Student: Here is the target, the probable transcription termination protein NusA from Candidatus Hadarchaeia: MTIKFTAEEMRYIASFEGLTGARVRDCIINDFGGSVTFVVDKGEFGMAVGRGGDKVRRARRVIGRGIEIVEYSDDPVEFVKNALLPARVQSAKIVEKGGKKIAVVTVELQDKGLAVGRGGKKIQMAKKLAERHHGISDIILT

And here is the starting design, a 78-residue minibinder: MDEFERIYREERPEPEGASDDQVRRLFRLFYREFRDDGEDPDEARAEAFYQVFLFLVGEGVDRDAAIEAIRRLVRHFR

Structure prediction before any mutation:
């Protein structure tokens, strides 16, 4: 699947890569939350965040939006866990039903709020990223 | 922000970790910042938890340890 970026997304990608040095694989602007989510190359999460998170704070100031960072992984289970950080995932697996891939993710009840996010924003973004990068049609929290 | 680094270094000069007290102080600073930006209390809380997580990872805290620190932080405020 080829990801195409709008002019605004391209501008944010350029700013973020310039500030952090990390290579961005995807950029999604959350129309409802005022935040932007960057998917960075595997191994580049620390570079994107910077010492003490200083690069993320600078990016937030320059871009004017809250910044979320998800580390890319070729392993769909690992990628889904990364998209839900800092929620603690107890276990995750990919099941196939009707030709569709579904991620079944187990979190403790007390952690579900963190995994779902206010208004479902966290889990909705995780579902979108899982579909775009791994063809996962849905994420089910158990 | 320099204030976040000052808190972390003044109370724990070693780079390997953060006490729960440092984590709670970082949370309060992030929370106040988001509230000052106009976010409602629940949204500001969620964003602050995330920013504390990123701060800890950026200081070199092991990812699993940072996750557990956030879990303890969440329980403290609930």
């Amino acid at each position: 699947m080829t990801i195409k970026f709008t002019a605004e997304e391209m501008r944010y990608i350029a700013s973020f890569e310039g500030l952090t040095g990390a290579r961005v694989r995807d950029c999604i602007i959350n129309d409802f939350g005022g935040s932007v989510t960057f998917v960075v190359d595997k191994g580049e999460f620390g570079m994107a965040v910077g010492r003490g998170g200083d690069k993320v704070r600078r990016a937030r100031r320059v871009i004017g939006r809250g910044i979320e960072i998800v580390e890319y992984s070729d392993d769909p289970v690992e990628f889904v866990k990364n998209a839900l950080l800092p929620a603690r995932v107890q276990s995750a697996k990919i099941v196939e039903k009707g030709g569709k891939k579904i991620a079944v993710v187990t979190v403790e009840l007390q952690d579900k709020g963190l995994a779902v996010g206010r208004g479902g924003k966290k889990i909705q973004m995780a579902k979108k990223l899982a579909e775009r990068h791994h063809g996962i049609s849905d994420i089910i929290l158990t | 922000m320099d204030e976040f680094e000052r808190i972390y270094r003044e109370e724990r000069p070693e780079p390997e970790g953060a006490s729960d007290d440092q984590v709670r102080r970082l949370f309060r600073l992030f929370y106040r910042e988001f509230r000052d930006d106009g976010e409602d209390p629940d949204e500001a809380r969620a964003e602050a938890f995330y920013q504390v997580f990123l701060f800890l990872v950026g200081e070199g805290v092991d990812r699993d340890a940072a996750i557990e620190a956030i879990r303890r932080l969440v329980r403290h405020f609930r």

Where do they meet?

Tutor: Binder helix 3 lies across target F45, V49, V56, L85 and P86 and reaches the loop around target G52. Around this patch, acidic binder residues pair with target R60, R88, R118 and K121. Every structure and binding change we discuss is a computational prediction, not an observation. Each variant is compared with the reference, the best design so far, and residues are the binder's unless marked as the target's.

Student: What happens with Y to L at position 50 and E to Q at position 59?

Tutor: Y50 rests against target E68 and P86 and hydrogen-bonds to the backbone of target I69, while E59 bonds to that of target G52. The variant scores far below the reference. Both bonds disappear and L50 no longer reaches target P86, so either substitution could be responsible.

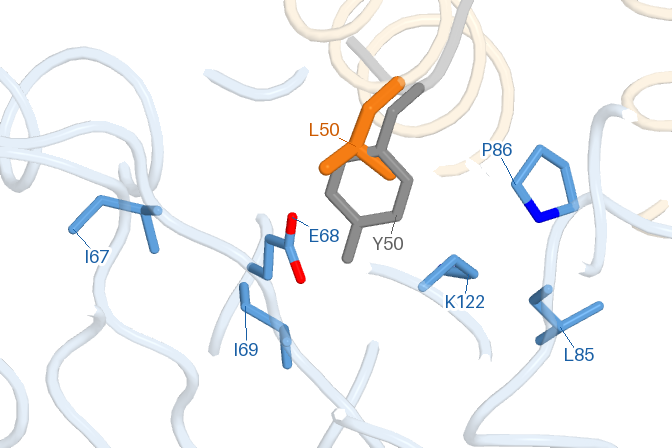
Y to L at position 50, with the old side chain gray, the new one orange, and target residues including E68, I69 and P86 blue. Dashes in these pictures mark polar contacts in a single prediction; the text follows the consensus of the predictions, so the two can differ.

Student: And Y to R at position 50, with R to W at position 71?

Tutor: Y50 spans the central patch, and R71, in helix 4, forms salt bridges with target E108 and D111. This pair is predicted to diminish binding sharply. R50 pairs with target E68, but that probably cannot replace the ring packing, the backbone bond and both of R71's bridges.

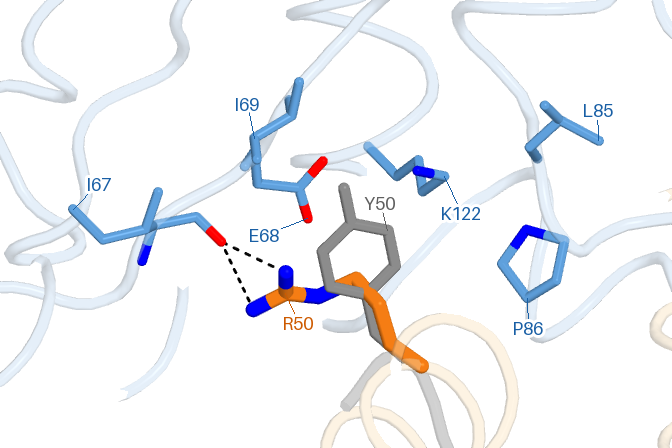
Y to R at position 50, beside target E68, I69 and P86.

Student: What about E to L at position 47 and E to D at position 68?

Tutor: E47 has no stable partner, and binder E68 pairs with target R88. Predicted binding is essentially unchanged, so the reference stays. L47 also lacks a partner, and the shorter acid keeps the bridge, joined by D64.

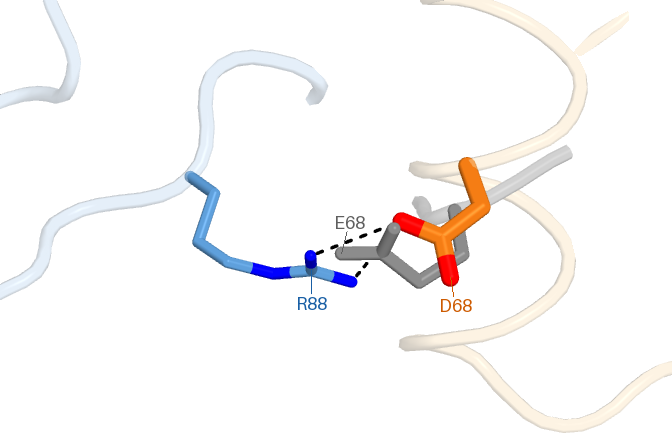
E to D at position 68, beside target R88.

Student: How about Y to V at position 50 and F to N at position 55?

Tutor: These remove two rings from helix 3, Y50 against target E68 and P86, and F55 against target G52. The variant scores far below the reference. No reliable bound arrangement emerges, so lost aromatic packing is only a plausible explanation.

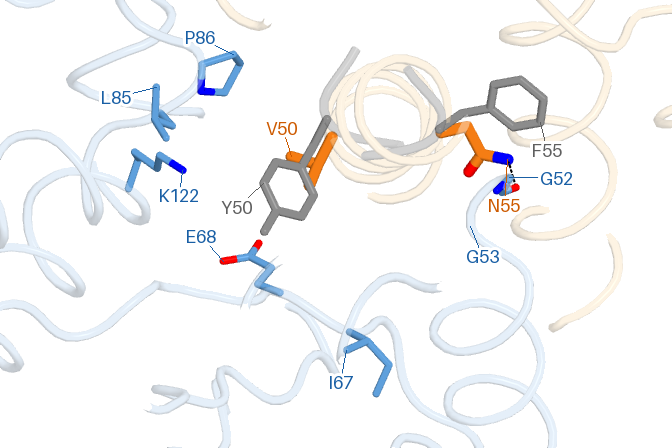
Y to V at position 50 and F to N at position 55, with target G52, E68 and P86.

Student: What of D to R at position 37 and L to A at position 54?

Tutor: D37 pairs with target R60, and L54 nestles against target V49 and V56. Together the substitutions are predicted to diminish binding greatly. R37 faces a like charge and A54 only grazes the hydrophobic patch, and both probably hurt.

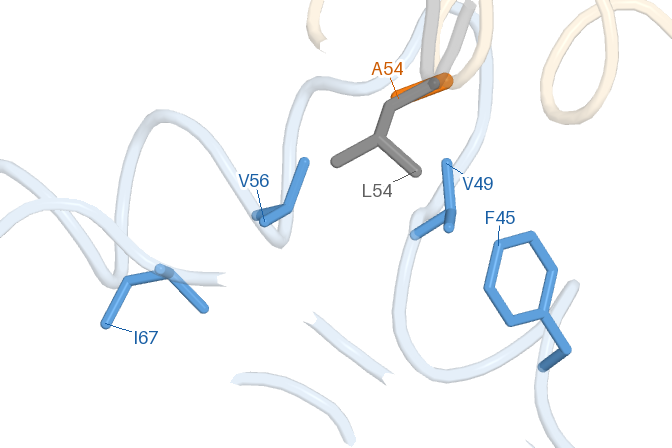
L to A at position 54, among target F45, V49 and V56.

Student: And E to Y at position 47 with R to G at position 63?

Tutor: E47 is unpartnered, whereas R63 bridges to target E71 and leans on target L85. This scores below the reference. Neither new residue makes a lasting contact, and glycine may also loosen helix 4.

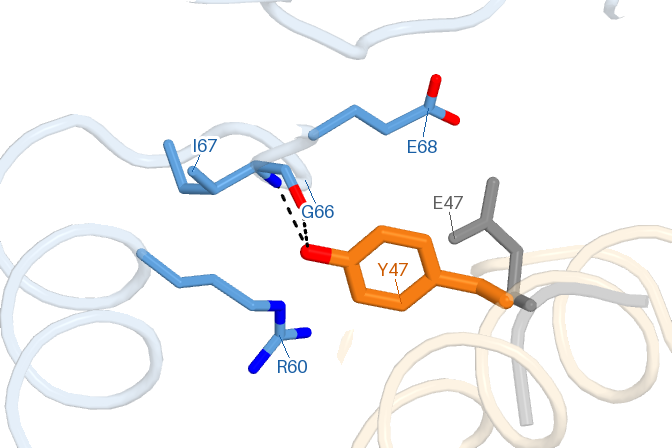
E to Y at position 47, near target R60, I67 and E68.

Student: What about A to E at position 46 and E to H at position 47?

Tutor: Neither original residue steadily touches the target. The pair is predicted to boost binding and becomes the reference. E46 lies against target G117 and R118 and hydrogen-bonds to the latter's backbone. H47 finds no partner, so E46 seems the likelier contributor, though its effect is not isolated.

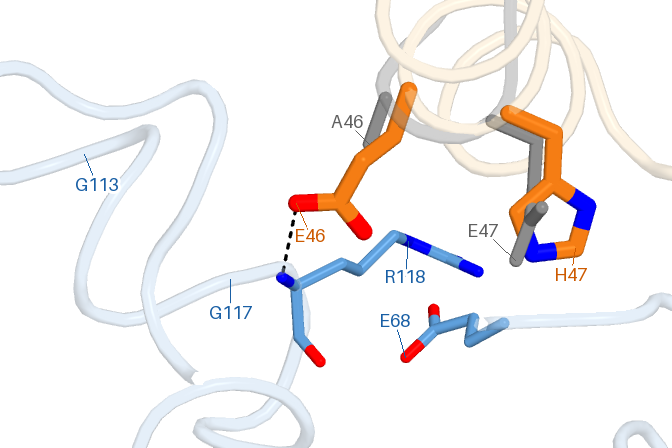
A to E at position 46 and E to H at position 47, with target E68, G117 and R118.

Student: How do E to Q at position 59 and I to F at position 70 fare?

Tutor: E59 bonds to the backbone of target G52, and I70 touches target P86. The variant scores level with the reference and is not kept. Glutamine preserves the bond here, and F70 additionally reaches target L114 without evident benefit.

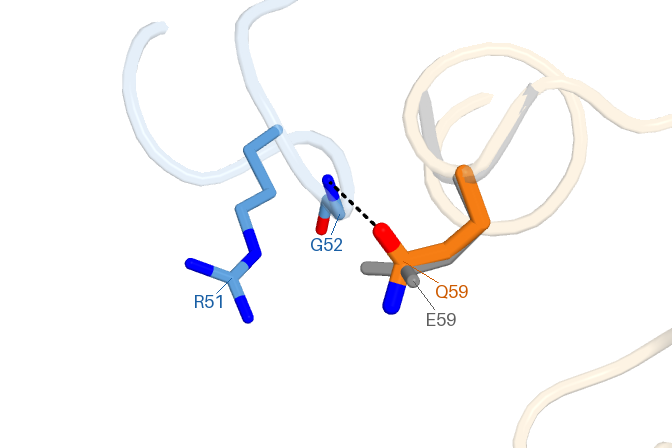
E to Q at position 59, beside target R51 and G52.

Student: And E to K at position 46 with F to K at position 55?

Tutor: E46 sits against target G117 and R118, and F55 against target G52. This falls far below the reference. K55 gains a backbone bond to target G52, but K46 merely brushes the target. Both lysines approach arginine-bearing loops, where positive charge is probably unwelcome.

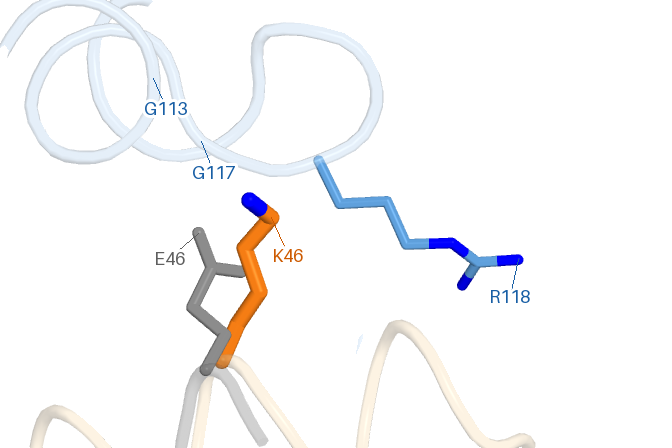
E to K at position 46, near target G113, G117 and R118.

Student: What about F to Y at position 34 and E to F at position 46?

Tutor: F34 lies against target R60, and E46 bonds to the backbone of target R118. Predicted binding holds steady, and neither substitution is kept. Y34 retains its contact, while F46 spreads over target G113, L114, G117 and R118, perhaps trading the bond for packing.

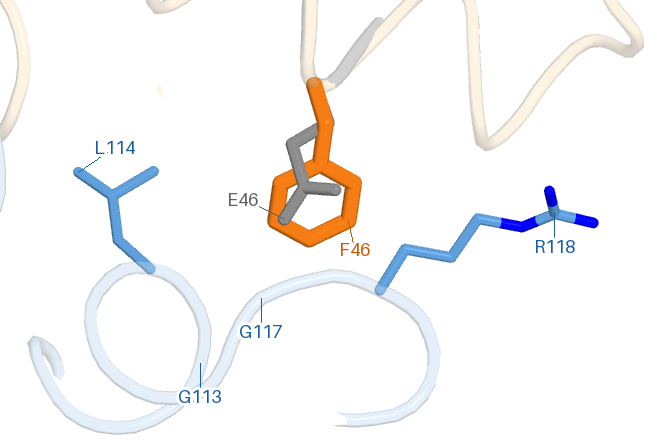
E to F at position 46, with target G113, L114, G117 and R118.

Student: What comes of E to D at position 43 and F to L at position 55?

Tutor: E43 pairs with target R118, and F55 covers target G52. The substitutions are predicted to diminish binding. D43 bridges to both target R118 and K121, but L55 only skims the glycine loop, making the missing ring the likelier cause.

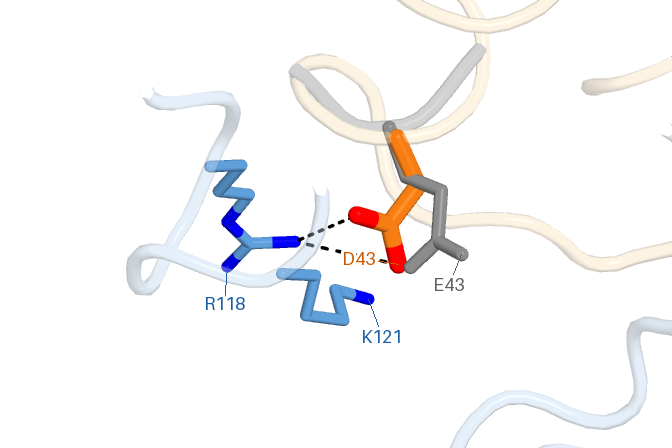
E to D at position 43, beside target R118 and K121.

Student: And E to V at position 46 with G to A at position 58?

Tutor: E46 engages target G117 and R118, and G58 forms a backbone-to-backbone hydrogen bond with target G52. The variant scores far below the reference, with no dependable model of the complex. Even a methyl group might crowd that close approach, though losing E46 could also matter.

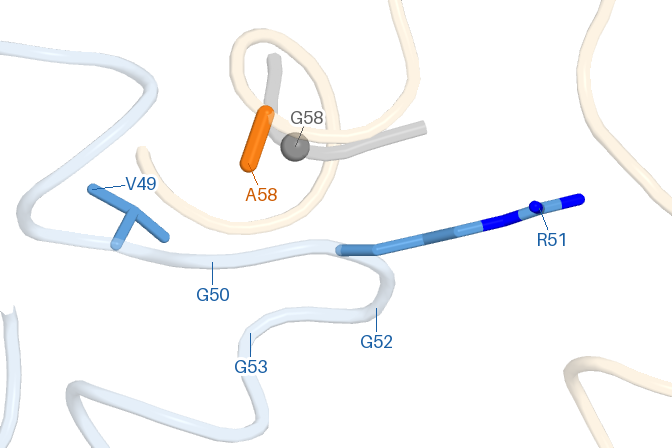
G to A at position 58, beside target V49 through G53.

Student: How about F to Y at position 34 and D to E at position 40?

Tutor: F34 contacts target R60, and D40, in a loop, pairs with target R118. This scores about the same as the reference, which stands. Y34 keeps its contact and E40 loses the bridge, suggesting that bridge is dispensable.

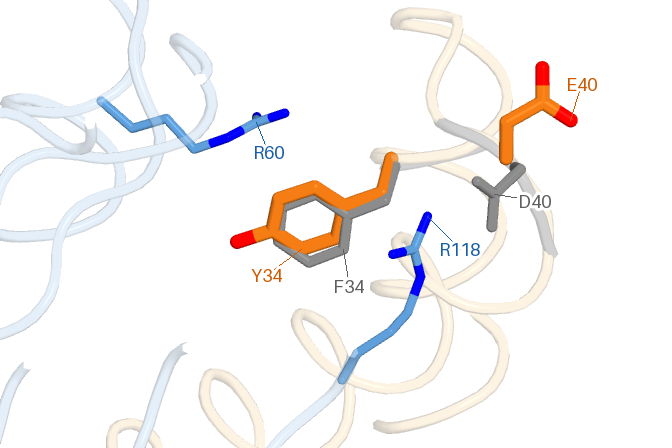
F to Y at position 34 and D to E at position 40, with target R60 and R118.

Student: What of E to R at position 5 and E to A at position 59?

Tutor: E5, in helix 1, has no lasting contact in the reference, and E59 bonds to target G52. The variant scores above the reference and replaces it. R5 has no partner and A59 hardly reaches target G52, though Y8 now settles there and R12 no longer sits near target R51. The contacts do not clearly explain the gain.

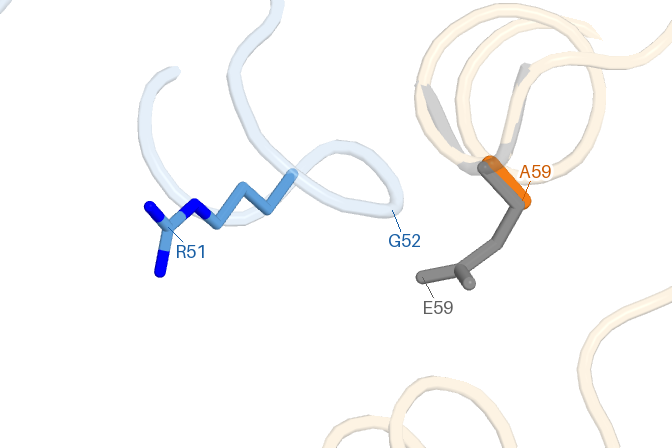
E to A at position 59, beside target R51 and G52.

Student: And F to E at position 4 with E to W at position 68?

Tutor: F4 rests on target R57, and binder E68 pairs with target R88. These are predicted to diminish binding severely. E4 loses contact, Y8 leaves target R51 and G52, and W68 touches target R88 without a salt bridge. Either site could account for the drop.

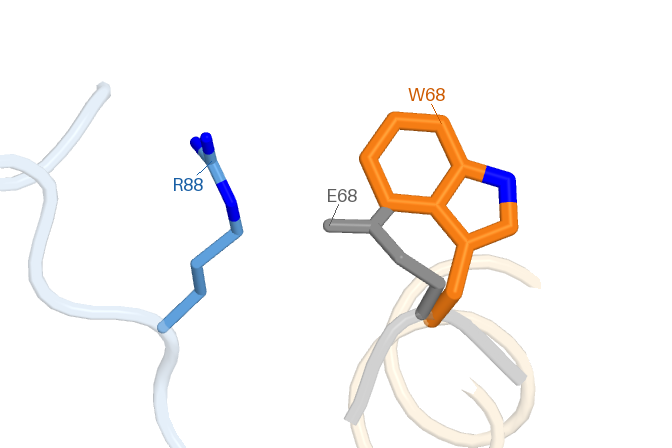
E to W at position 68, beside target R88.

Student: What about F to W at position 34 and G to N at position 58?

Tutor: F34 meets target R60, and G58 hugs the backbone of target G52. This lands far below the reference and yields no trustworthy complex. Both variants replacing G58 behave this way, suggesting there is no room for a side chain, although each carries a second substitution.

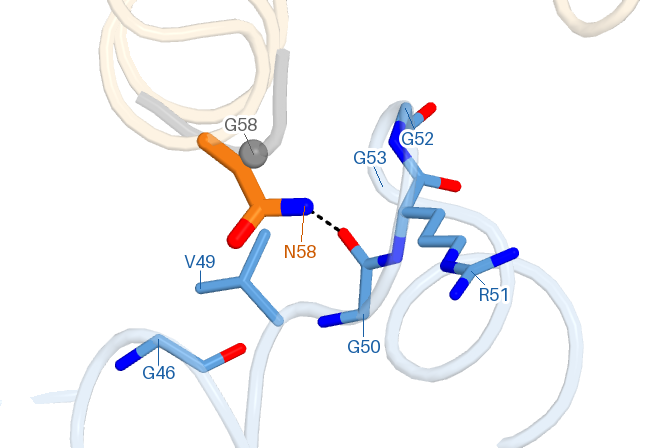
G to N at position 58, near target G46 and V49 through G53.

Student: How do F to N at position 55 and R to Y at position 71 fare?

Tutor: F55 covers target G52, and R71 bridges to target E108 and D111. The pair is predicted to diminish binding strongly. N55 bonds to the backbone of target G52 and Y71 to target Q110, apparently poor exchanges for a ring and two salt bridges.

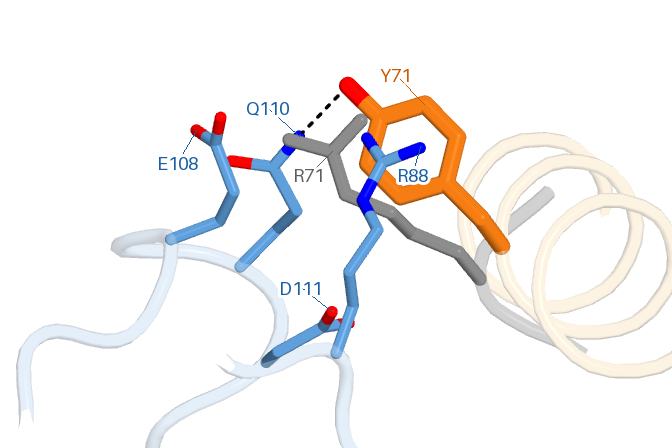
R to Y at position 71, among target R88, E108, Q110 and D111.

Student: And H to E at position 47 with Q to F at position 51?

Tutor: H47 is unpartnered, and Q51 only grazes target V56, R57 and I67. This is predicted to boost binding and becomes the reference. F51 presses against target V56, R57 and R60, while the restored E47 pairs with target R60. Bridges also appear from D2 and E33 to target R57, and from E39 to target R60. Fuller packing and charge pairing may both help.

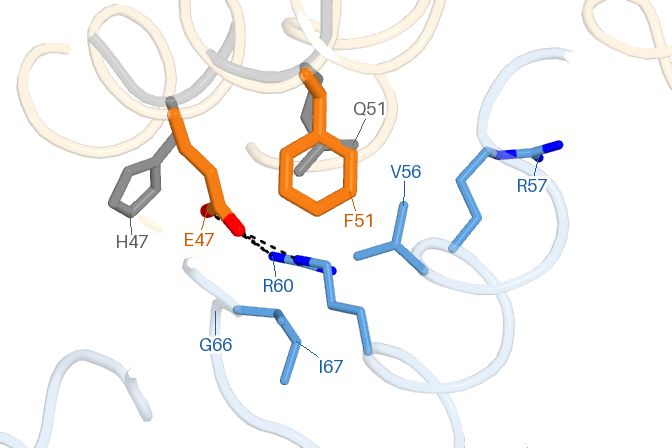
Q to F at position 51 and H to E at position 47, with target V56, R57 and R60.

Student: What about D to N at position 42 and L to Y at position 54?

Tutor: D42 touches target R118, and L54 touches target V49 and V56. The variant scores on a par with the reference and is not adopted. Those contacts persist, and Y54 adds target F45. It also bonds to the backbone of target I69, but Y50 loses that bond, so the effects may cancel.

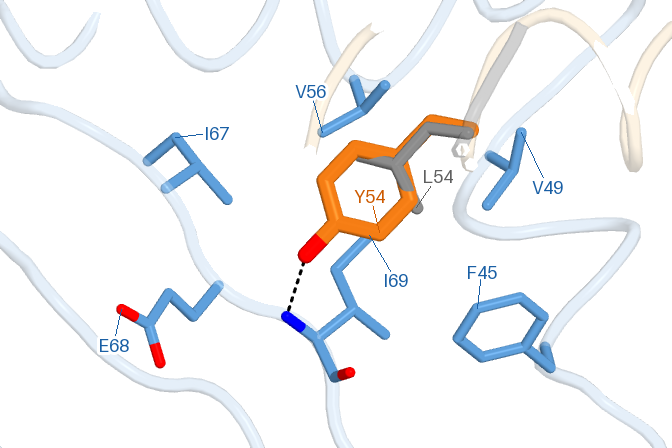
L to Y at position 54, among target F45, V49, V56 and I69.

Student: Which design is best overall?

Tutor: It carries E to R at position 5, A to E at position 46, Q to F at position 51 and E to A at position 59, with position 47 back to E. It scores far above the start, with a confidently modelled interface, and reads: MDEFRRIYREERPEPEGASDDQVRRLFRLFYREFRDDGEDPDEAREEAFYFVFLFLVGAGVDRDAAIEAIRRLVRHFR

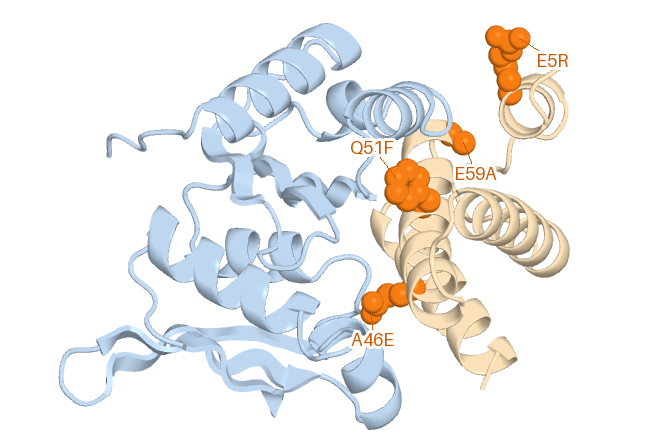
The final complex, with the target pale blue, the binder pale orange, and side chains that differ from the start as orange spheres.

Student: So what does this target want from a binder?

Tutor: The substitutions come in pairs, so single-position lessons are inferences. The predictions favor a bulky, largely hydrophobic face on helix 3: tyrosine at 50 for packing and a backbone bond, phenylalanine at 51 and 55, and leucine or tyrosine at 54. Glycine at 58 allows a close approach to target G52, and glutamate or phenylalanine at 46 reaches the loop at target R118.

Around that core, they favor acids at 37 and 47 facing target R60, an acid at 68 facing target R88, and arginine at 71 facing target E108 and D111, with F4 and R63 retained. They argue against shrinking the core side chains, enlarging G58, or placing positive charge at 37, 46 or 55.